The starting design was an 87-residue helical minibinder, and modelling could not place it with confidence anywhere on its target, a type I secretion C-terminal target domain-containing protein from Acinetobacter. All structures and binding effects described here are computed estimates, which only experiments could confirm.

Target sequence: MINIDQVNQILNYADDPADNLLQGGAGDDILTGGAGADTAIYYLLNNADATGGNGTYTWTDFNAVEGDTIDVSALLSDQAVDASNLGNYITLEQRGDDTVVTIDRDGSDTNTTFARADLLILQNVDSATLQLDDIIKYNPI

Starting binder: PSLLDLFEMALELIRRGASIIEIMEIERMIVKRVLREYGEVHARQIKRLFNILLRAMIKANEEGRKRAYEALERIYEIFKADEEANQ

Predicted structure:
Amino acid sequence: MINIDQVNQILNYADDPADNLLQGGAGDDILTGGAGADTAIYYLLNNADATGGNGTYTWTDFNAVEGDTIDVSALLSDQAVDASNLGNYITLEQRGDDTVVTIDRDGSDTNTTFARADLLILQNVDSATLQLDDIIKYNPI
Amino acid sequence: PSLLDLFEMALELIRRGASIIEIMEIERMIVKRVLREYGEVHARQIKRLFNILLRAMIKANEEGRKRAYEALERIYEIFKADEEANQ
């Protein structure tokens, strides 16, 4: 049996609480960024679906006013994305009280490689308050 | 490879300056094995460990990377002691 508190103490000492990068790995994970400008970053884990193997995350405290952003550049790295065509790849849909970020990795409604998929659920966020270019990072770092 | 083998591979990859993708691949294998053998709470702790490491690597924060490597070493020793106690 492994002591949960012992492992947490090690992690707390190693962790930098000012760190503003969120990464959930594979699976439908829950992200909590806390205060400050945070970035949810997506790496291409595999090509099983449009999420790159990440699944659909839920970001519980997303706040665009604080500068929170979503970095999809790795998922779109084989595409020529700019401000004029970003909406072909990324859309925001209001679903109840939440905003859902969807992704089409080939940039069209024609699903030749990947069907459009739900990438991220922004809990309690009104999509009308968001500007796509303000919250989506699509260029390599 | 055993869970301990996977931890040892992760430690070696970090020492050799492996890429973010290589680290994420070993993370996935370790987390999956920890979830199966130890359950969801410990799997989330391992995910947190690798998130600390990956954030430091992305930001080129060498002190952060070294702190994360040391945490991985200490956590590996905890898992190793538990595995040896249970054979």
């Amino acid at each position: 049996m492994i002591n949960i508190d012992q492992v947490n103490q090690i992690l707390n000492y190693a962790d930098d609480p000012a760190d503003n990068l969120l990464q959930g790995g594979a699976g439908d994970d829950i992200l909590t960024g806390g205060a400050g400008a945070d970035t949810a970053i997506y790496y291409l884990l595999n090509n099983a679906d449009a999420t790159g193997g990440n699944g659909t995350y839920t970001w519980t405290d997303f706040n665009a006013v604080e500068g929170d952003t979503i970095d999809v550049s790795a998922l779109l790295s084989d595409q020529a994305v700019d401000a004029s065509n970003l909406g072909n790849y990324i859309t925001l849909e209001q679903r109840g009280d939440d905003t859902v970020v969807t992704i089409d990795r080939d940039g069209s409604d024609t699903n030749t490689t990947f069907a459009r998929a739900d990438l991220l659920i922004l809990q309690n966020v009104d999509s009308a308050t968001l500007q796509l270019d303000d919250i989506i990072k699509y260029n390599p770092i | 490879p055993s869970l301990l083998d996977l931890f040892e591979m992760a430690l070696e990859l970090i020492r050799r300056g492996a890429s973010i993708i290589e680290i994420m691949e070993i993370e996935r294998m370790i987390v999956k094995r920890v979830l199966r053998e130890y359950g969801e709470v410990h799997a989330r702790q391992i995910k947190r460990l690798f998130n600390i490491l990956l954030r430091a690597m992305i930001k080129a924060n060498e002190e952060g990377r070294k702190r994360a490597y040391e945490a991985l070493e200490r956590i590996y020793e905890i898992f190793k002691a538990d595995e040896e106690a249970n054979q």

## Design 1: Val41 and Arg65

Binder Val41, in helix 3, was swapped to Ile, and Arg65, in helix 4, to Ala. With the binder unplaced, neither had known contacts. The pair was predicted to be neutral and was not kept. The binding position remained uncertain.

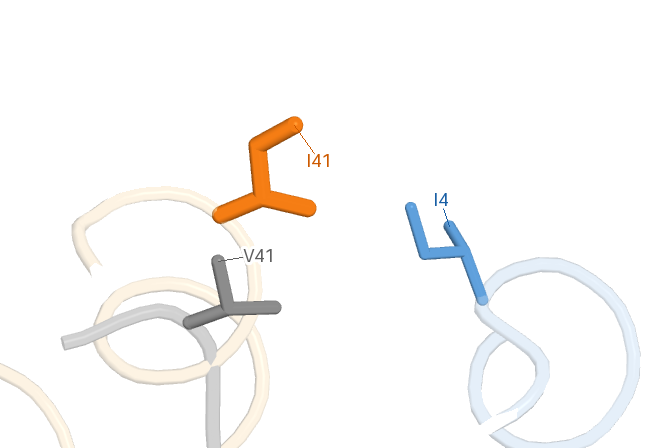
Val41 to Ile near target Ile4, with the old side chain gray, the new one orange and target residues blue. Throughout, dashed lines are the polar contacts of just the one model drawn; a bond that most other predictions lack is treated as absent in the text.

## Design 2: Glu27 and Ala71

The next swaps on the starting binder were Glu27 to Ile in helix 2 and Ala71 to Tyr in helix 4, again at positions without known partners. This design was inferior by the score. Both swaps added hydrophobic surface, but no reliable pose emerged to explain the result.

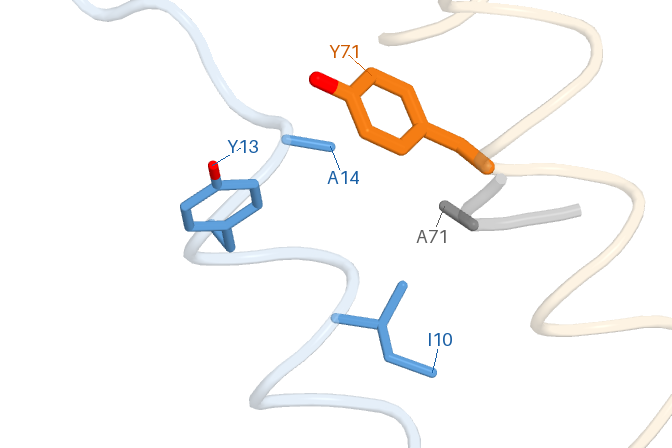
Ala71 to Tyr, shown with target Ile10, Tyr13 and Ala14.

## Design 3: Ile52 and Ala71

Ile52 to Arg put a charge on helix 3, while Ala71 to Ser added a hydroxyl to helix 4. Neither original residue had an established contact. Together the swaps were predicted to be deleterious, and the binder still had no settled place on the target.

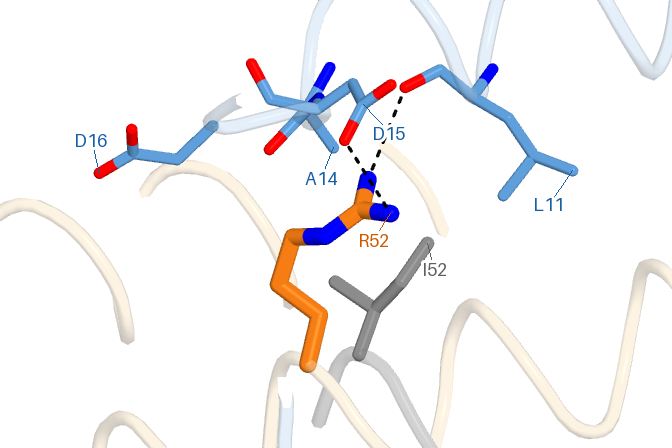
Ile52 to Arg, shown with target Leu11, Ala14, Asp15 and Asp16.

## Design 4: Ile52 and Ile78

Ile52 to Arg was now paired with Ile78 to Leu in helix 4, still without known contacts. By the score, this too was inferior to the starting design, and it stayed unplaced. Suspicion fell on the shared Arg52, although it was never tested alone.

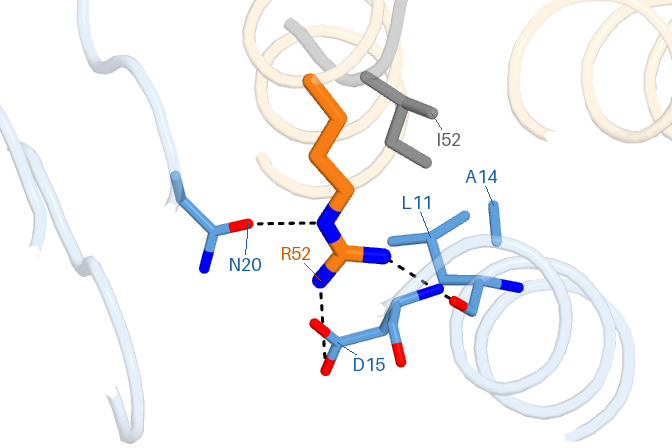
Ile52 to Arg, shown with target Leu11, Ala14, Asp15 and Asn20.

## Design 5: Arg55 and Arg67

Two positive residues with no assigned partners were changed, Arg55 to His in helix 3 and Arg67 to Glu in helix 4. The predicted effect was deleterious, and the pose remained unresolved. A more negative binder might suit this aspartate-rich target poorly, but no contacts were available to support that inference.

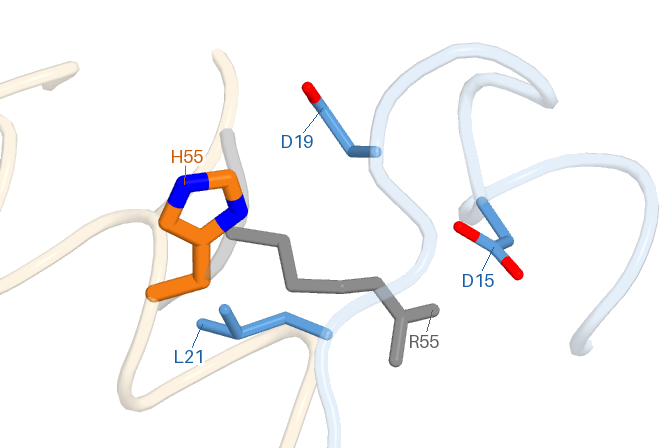
Arg55 to His, shown with target Asp15, Asp19 and Leu21.

## Design 6: Arg55

Arg55 to Ala, made alone, trimmed a long side chain whose contacts were unknown. The swap was predicted to be neutral. The binder again lacked a reliable pose, and the starting sequence remained the best design so far.

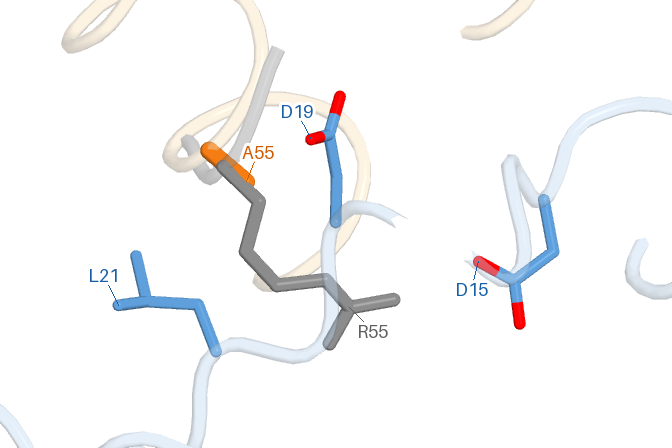
Arg55 to Ala, shown with target Asp15, Asp19 and Leu21.

## Design 7: Gln45 and Phe79

Gln45 to Ala in helix 3 came with Phe79 to Tyr in helix 4, neither position having a known partner. This design was superior by the score and became the best design so far.

The binder now took up a definite position. Ala45 lightly brushed target Ile4, Val7, Asn8 and Leu11, while Tyr79 rested against target Ile2. A small side chain may have let helix 3 approach this largely hydrophobic helical face, but either swap could have been responsible.

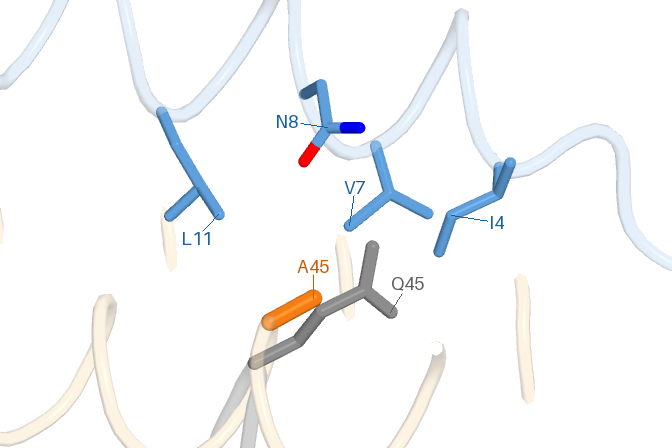
Gln45 to Ala, shown with target Ile4, Val7, Asn8 and Leu11.

## Design 8: Ala45 and Asn61

Ala45, just grazing that target helix, was swapped to Leu, along with Asn61 to Asp at a loop position with no steady target contact. The combination was predicted to be deleterious, and the pose became uncertain again. Leucine may have been too large for the gap, though the added negative charge could also have contributed.

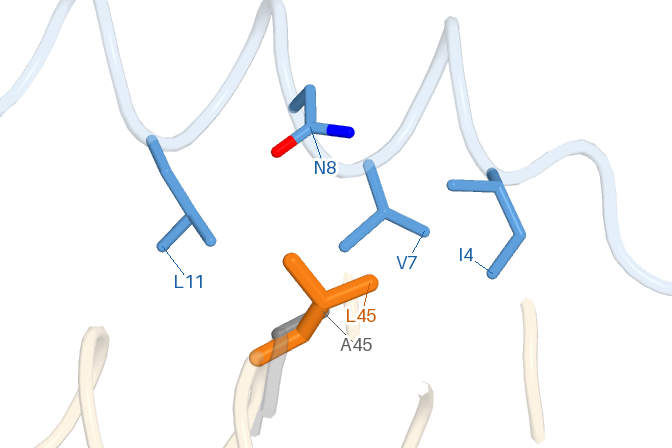
Ala45 to Leu, shown with target Ile4, Val7, Asn8 and Leu11.

## Design 9: Asn51

Asn51 to His replaced a helix 3 residue that hydrogen-bonded to the backbone of target Gln23. The result was inferior by the score, and the binder could no longer be placed reliably. In this particular arrangement, the ring may have been unable to reproduce asparagine's bond.

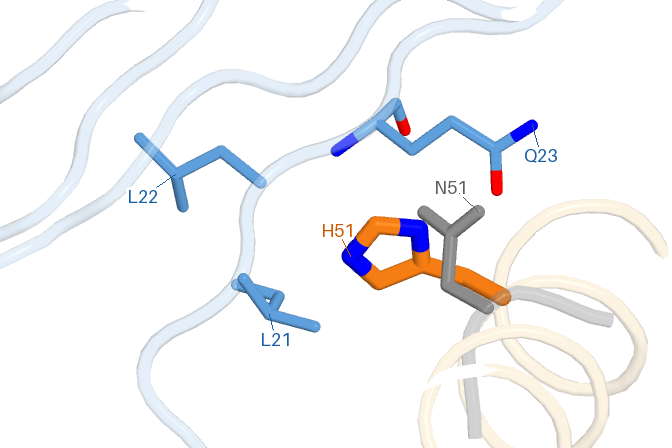
Asn51 to His, shown with target Leu21, Leu22 and Gln23.

## Design 10: Arg28

In helix 2, Arg28 lay against target Ala26 and was swapped to Leu. The change was predicted to be beneficial and was carried forward.

Leu28 packed against target Tyr43, and the whole binder shifted. Its Ile21 gained target Ser73, Ala74 and Pro140. In exchange, binder Ile20 left target Tyr43, binder Met24 left target Leu45, and binder Lys47 lost a salt bridge to target Asp29. Leucine is a natural partner for an aromatic ring, but the gain may have come from the repositioning as a whole.

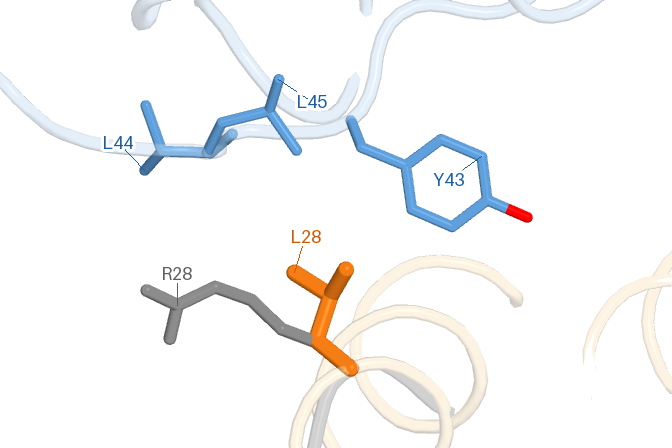
Arg28 to Leu with target Tyr43, Leu44 and Leu45, the old binder overlaid on the new pose.

## Design 11: Met24 and Ile52

Met24 to Tyr changed a helix 2 residue touching target Ile41 and Tyr43. Ile52 to Asp changed one touching target Leu11, Ala14 and Asp15. This design was far inferior by the score and had no dependable pose. Either swap offered a plausible cause: a rigid ring might not fit where flexible methionine did, and Asp52 would exchange hydrophobic packing for a negative charge beside target Asp15.

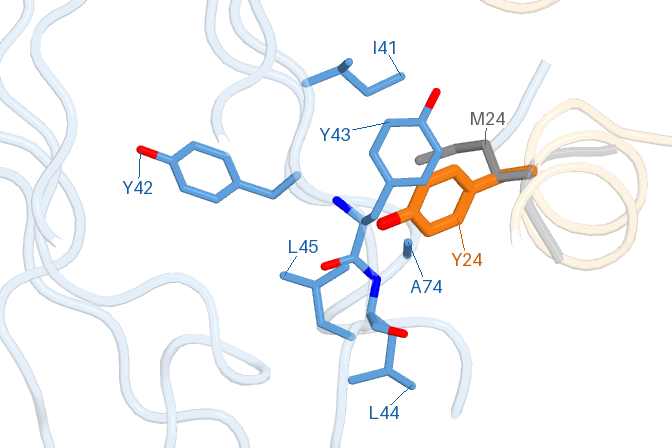
Met24 to Tyr, overlaid on the earlier design's pose, with target Ile41, Tyr43 and Ala74 among the residues drawn.

## Design 12: His42 and Arg55

His42 to Tyr and Arg55 to Ala were combined in helix 3. His42 had packed against target Ile2 and Ile4. Arg55 had formed a salt bridge with target Asp15, hydrogen-bonded to the backbone of target Asp16 and Asp19, and touched target Asn20 and Leu21. The pair was predicted to be beneficial, giving a new best design so far.

Tyr42 kept the packing and added a hydrogen bond to the backbone of target Ile2. Ala55 sat against target Asp19 and Leu21. Binder Asn61 gained hydrogen bonds to target Asp16 and Asp19, and binder Arg67 a salt bridge to target Asp16, which perhaps compensated for the missing arginine. Ala55 alone had been neutral, but in an unplaced binder, so the credit here could not be divided.

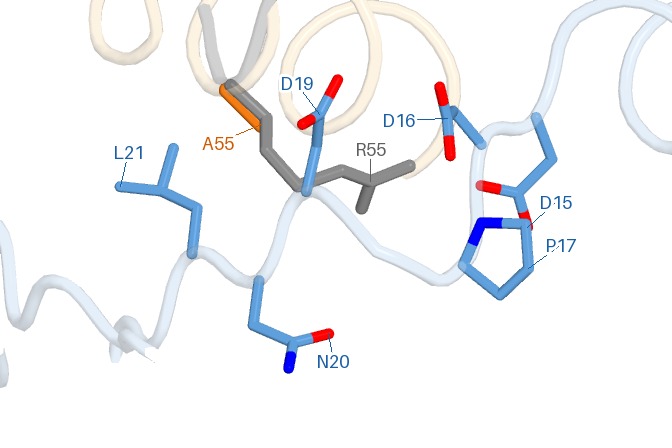
Arg55 to Ala, shown with target Asp15, Asp16, Pro17, Asp19, Asn20 and Leu21.

## Design 13: Leu54 and Met57

Helix 3 received two aromatic rings through Leu54 to Phe and Met57 to Phe. Leu54 had leaned on target Leu21, while Met57 made only glancing contact with target Ile141. The swaps were predicted to be strongly deleterious, and no clear pose survived. One or both rings may have crowded the interface or disturbed the binder's own packing.

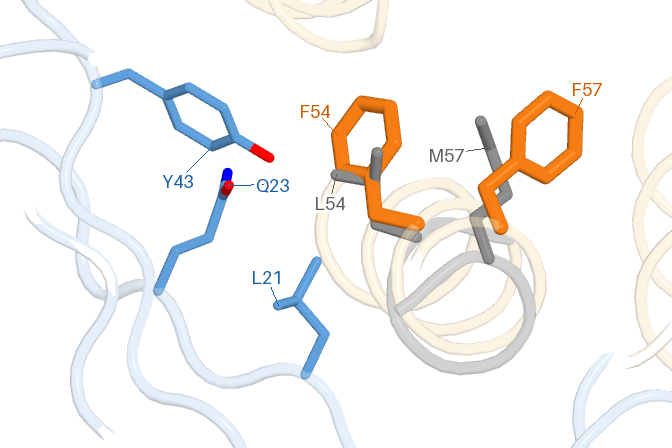
Leu54 to Phe and Met57 to Phe, shown with target Leu21, Gln23 and Tyr43.

## Design 14: Ile52

Ile52, seated on target Leu11, Ala14 and Asp15, was swapped alone to Tyr. By the score, the design was inferior.

Tyr52 touched the same residues, but other contacts changed. Binder Arg48 lost its salt bridge to target Asp15 and gained a hydrogen bond to target Asn8, while binder Arg67 lost contact with target Ala14. Taken with the Arg and Asp designs, this suggested that the site suited a compact hydrophobic side chain.

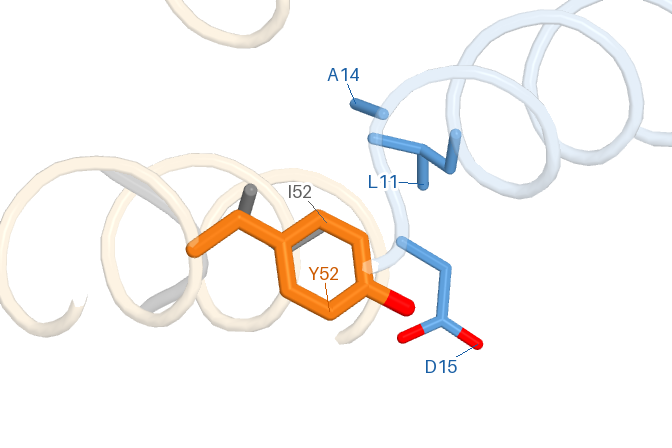
Ile52 to Tyr, shown with target Leu11, Ala14 and Asp15.

## Design 15: Met24

Met24 to Trp altered a residue nestled against target Ile41, Tyr43 and Ala74. The predicted effect was severely deleterious, and the binder lost its defined position. This single swap strengthened the inference from the Tyr24 design that the site accommodated a slender, flexible chain better than a bulky ring.

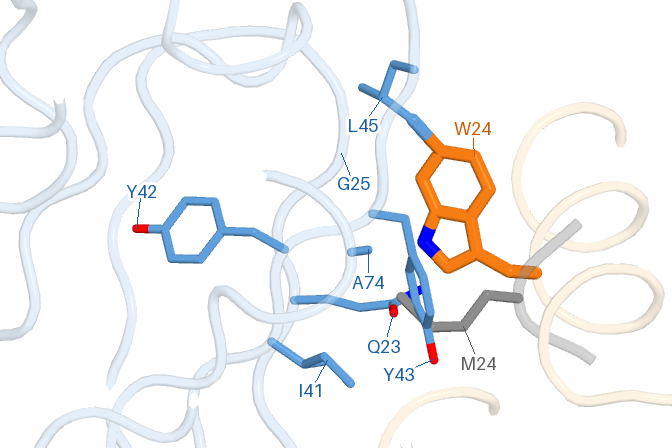
Met24 to Trp, with target Ile41, Tyr43 and Ala74 among the residues drawn.

## Design 16: Asn51

Asn51 to His was tried again, with Asn51 now packing against target Leu21 and hydrogen-bonding to its backbone. The design was superior by the score, and the swap was kept.

His51 hydrogen-bonded to target Asp19 and Gln23 and packed against target Leu21 and Gln23. Binder Lys59 lost its contacts with target Asp19 and Ala37, and binder Asn61 its bond to target Asp16. The same swap had been deleterious before Leu28, Tyr42 and Ala55 arrived, so the intervening shift in pose may have brought suitable partners within the ring's reach.

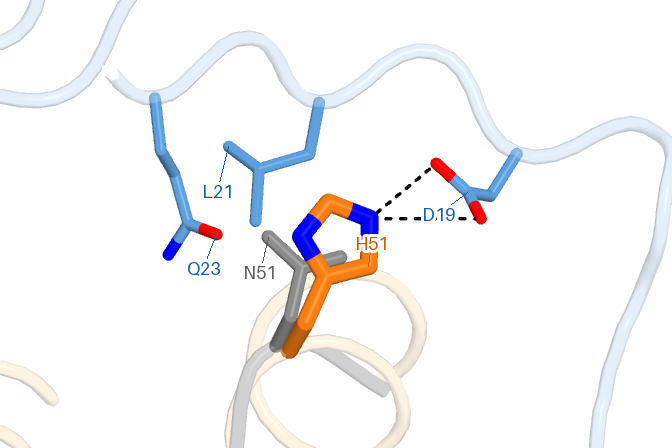
Asn51 to His, shown with target Asp19, Leu21 and Gln23.

## Design 17: Val41

Val41 to Ile slightly enlarged a helix 3 residue resting on target Ile4. The swap was predicted to be neutral and was not retained. Ile41 of the binder kept that contact, so either branched side chain seemed adequate. Binder Ile58 also reached target Thr39, and binder Lys59 formed a salt bridge with target Asp16, without a net predicted gain.

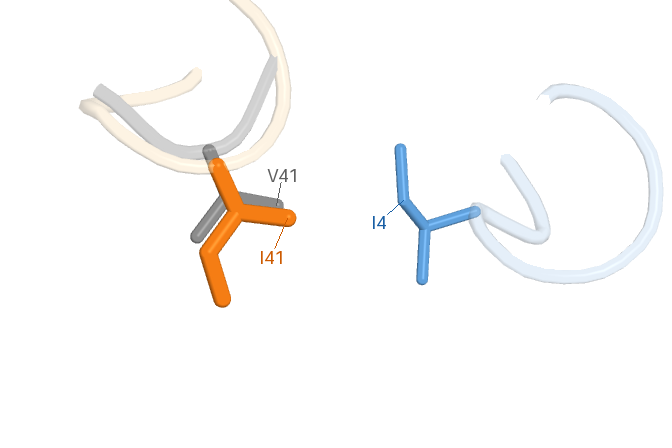
Val41 to Ile, shown with target Ile4.

## What the predictions favored

The best design overall was design 16, which carried Arg28 to Leu, His42 to Tyr, Gln45 to Ala, Asn51 to His, Arg55 to Ala and Phe79 to Tyr. It was far superior to the start by the score, and its interface was predicted with confidence.

Final binder: PSLLDLFEMALELIRRGASIIEIMEIELMIVKRVLREYGEVYARAIKRLFHILLAAMIKANEEGRKRAYEALERIYEIYKADEEANQ

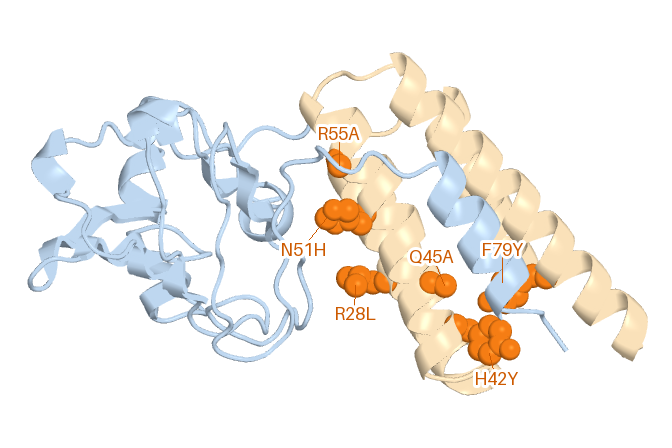
The final complex, with the target pale blue, the binder pale orange and side chains that differ from the start as orange spheres.

The predictions favored hydrophobic cover along the target's N-terminal stretch. Binder Tyr38, Tyr42, Ile78 and Tyr79 gathered around target Ile2, with Tyr42 also bonding to its backbone. Binder Val41, Leu49, Ile52 and Ile75 together covered target Ile4, Val7, Ile10, Leu11 and Ala14. A small residue at binder position 45 appeared to suit this face.

Around target Asp15 to Gln23, the favored design mixed polar partners with close packing. Binder Arg48 paired with target Asp15, His51 bonded to target Asp19 and Gln23, and Ala55 and Ile58 lay against target Leu21. On helix 2, flexible Met24 and aliphatic Leu28 met target Tyr43, to which binder Glu27 hydrogen-bonded, while binder Ile20 and Ile21 reached target Ile141 and Pro140, respectively.

The predictions argued against bulky rings at binder positions 24 and 52. Less certainly, because the swaps came in pairs, they disfavored a charge at 52, leucine at 45, and phenylalanines at 54 and 57 together. Histidine at 51 was favored only once the rest of the binder had changed, so even a well-suited side chain appeared to depend on how the helices sat.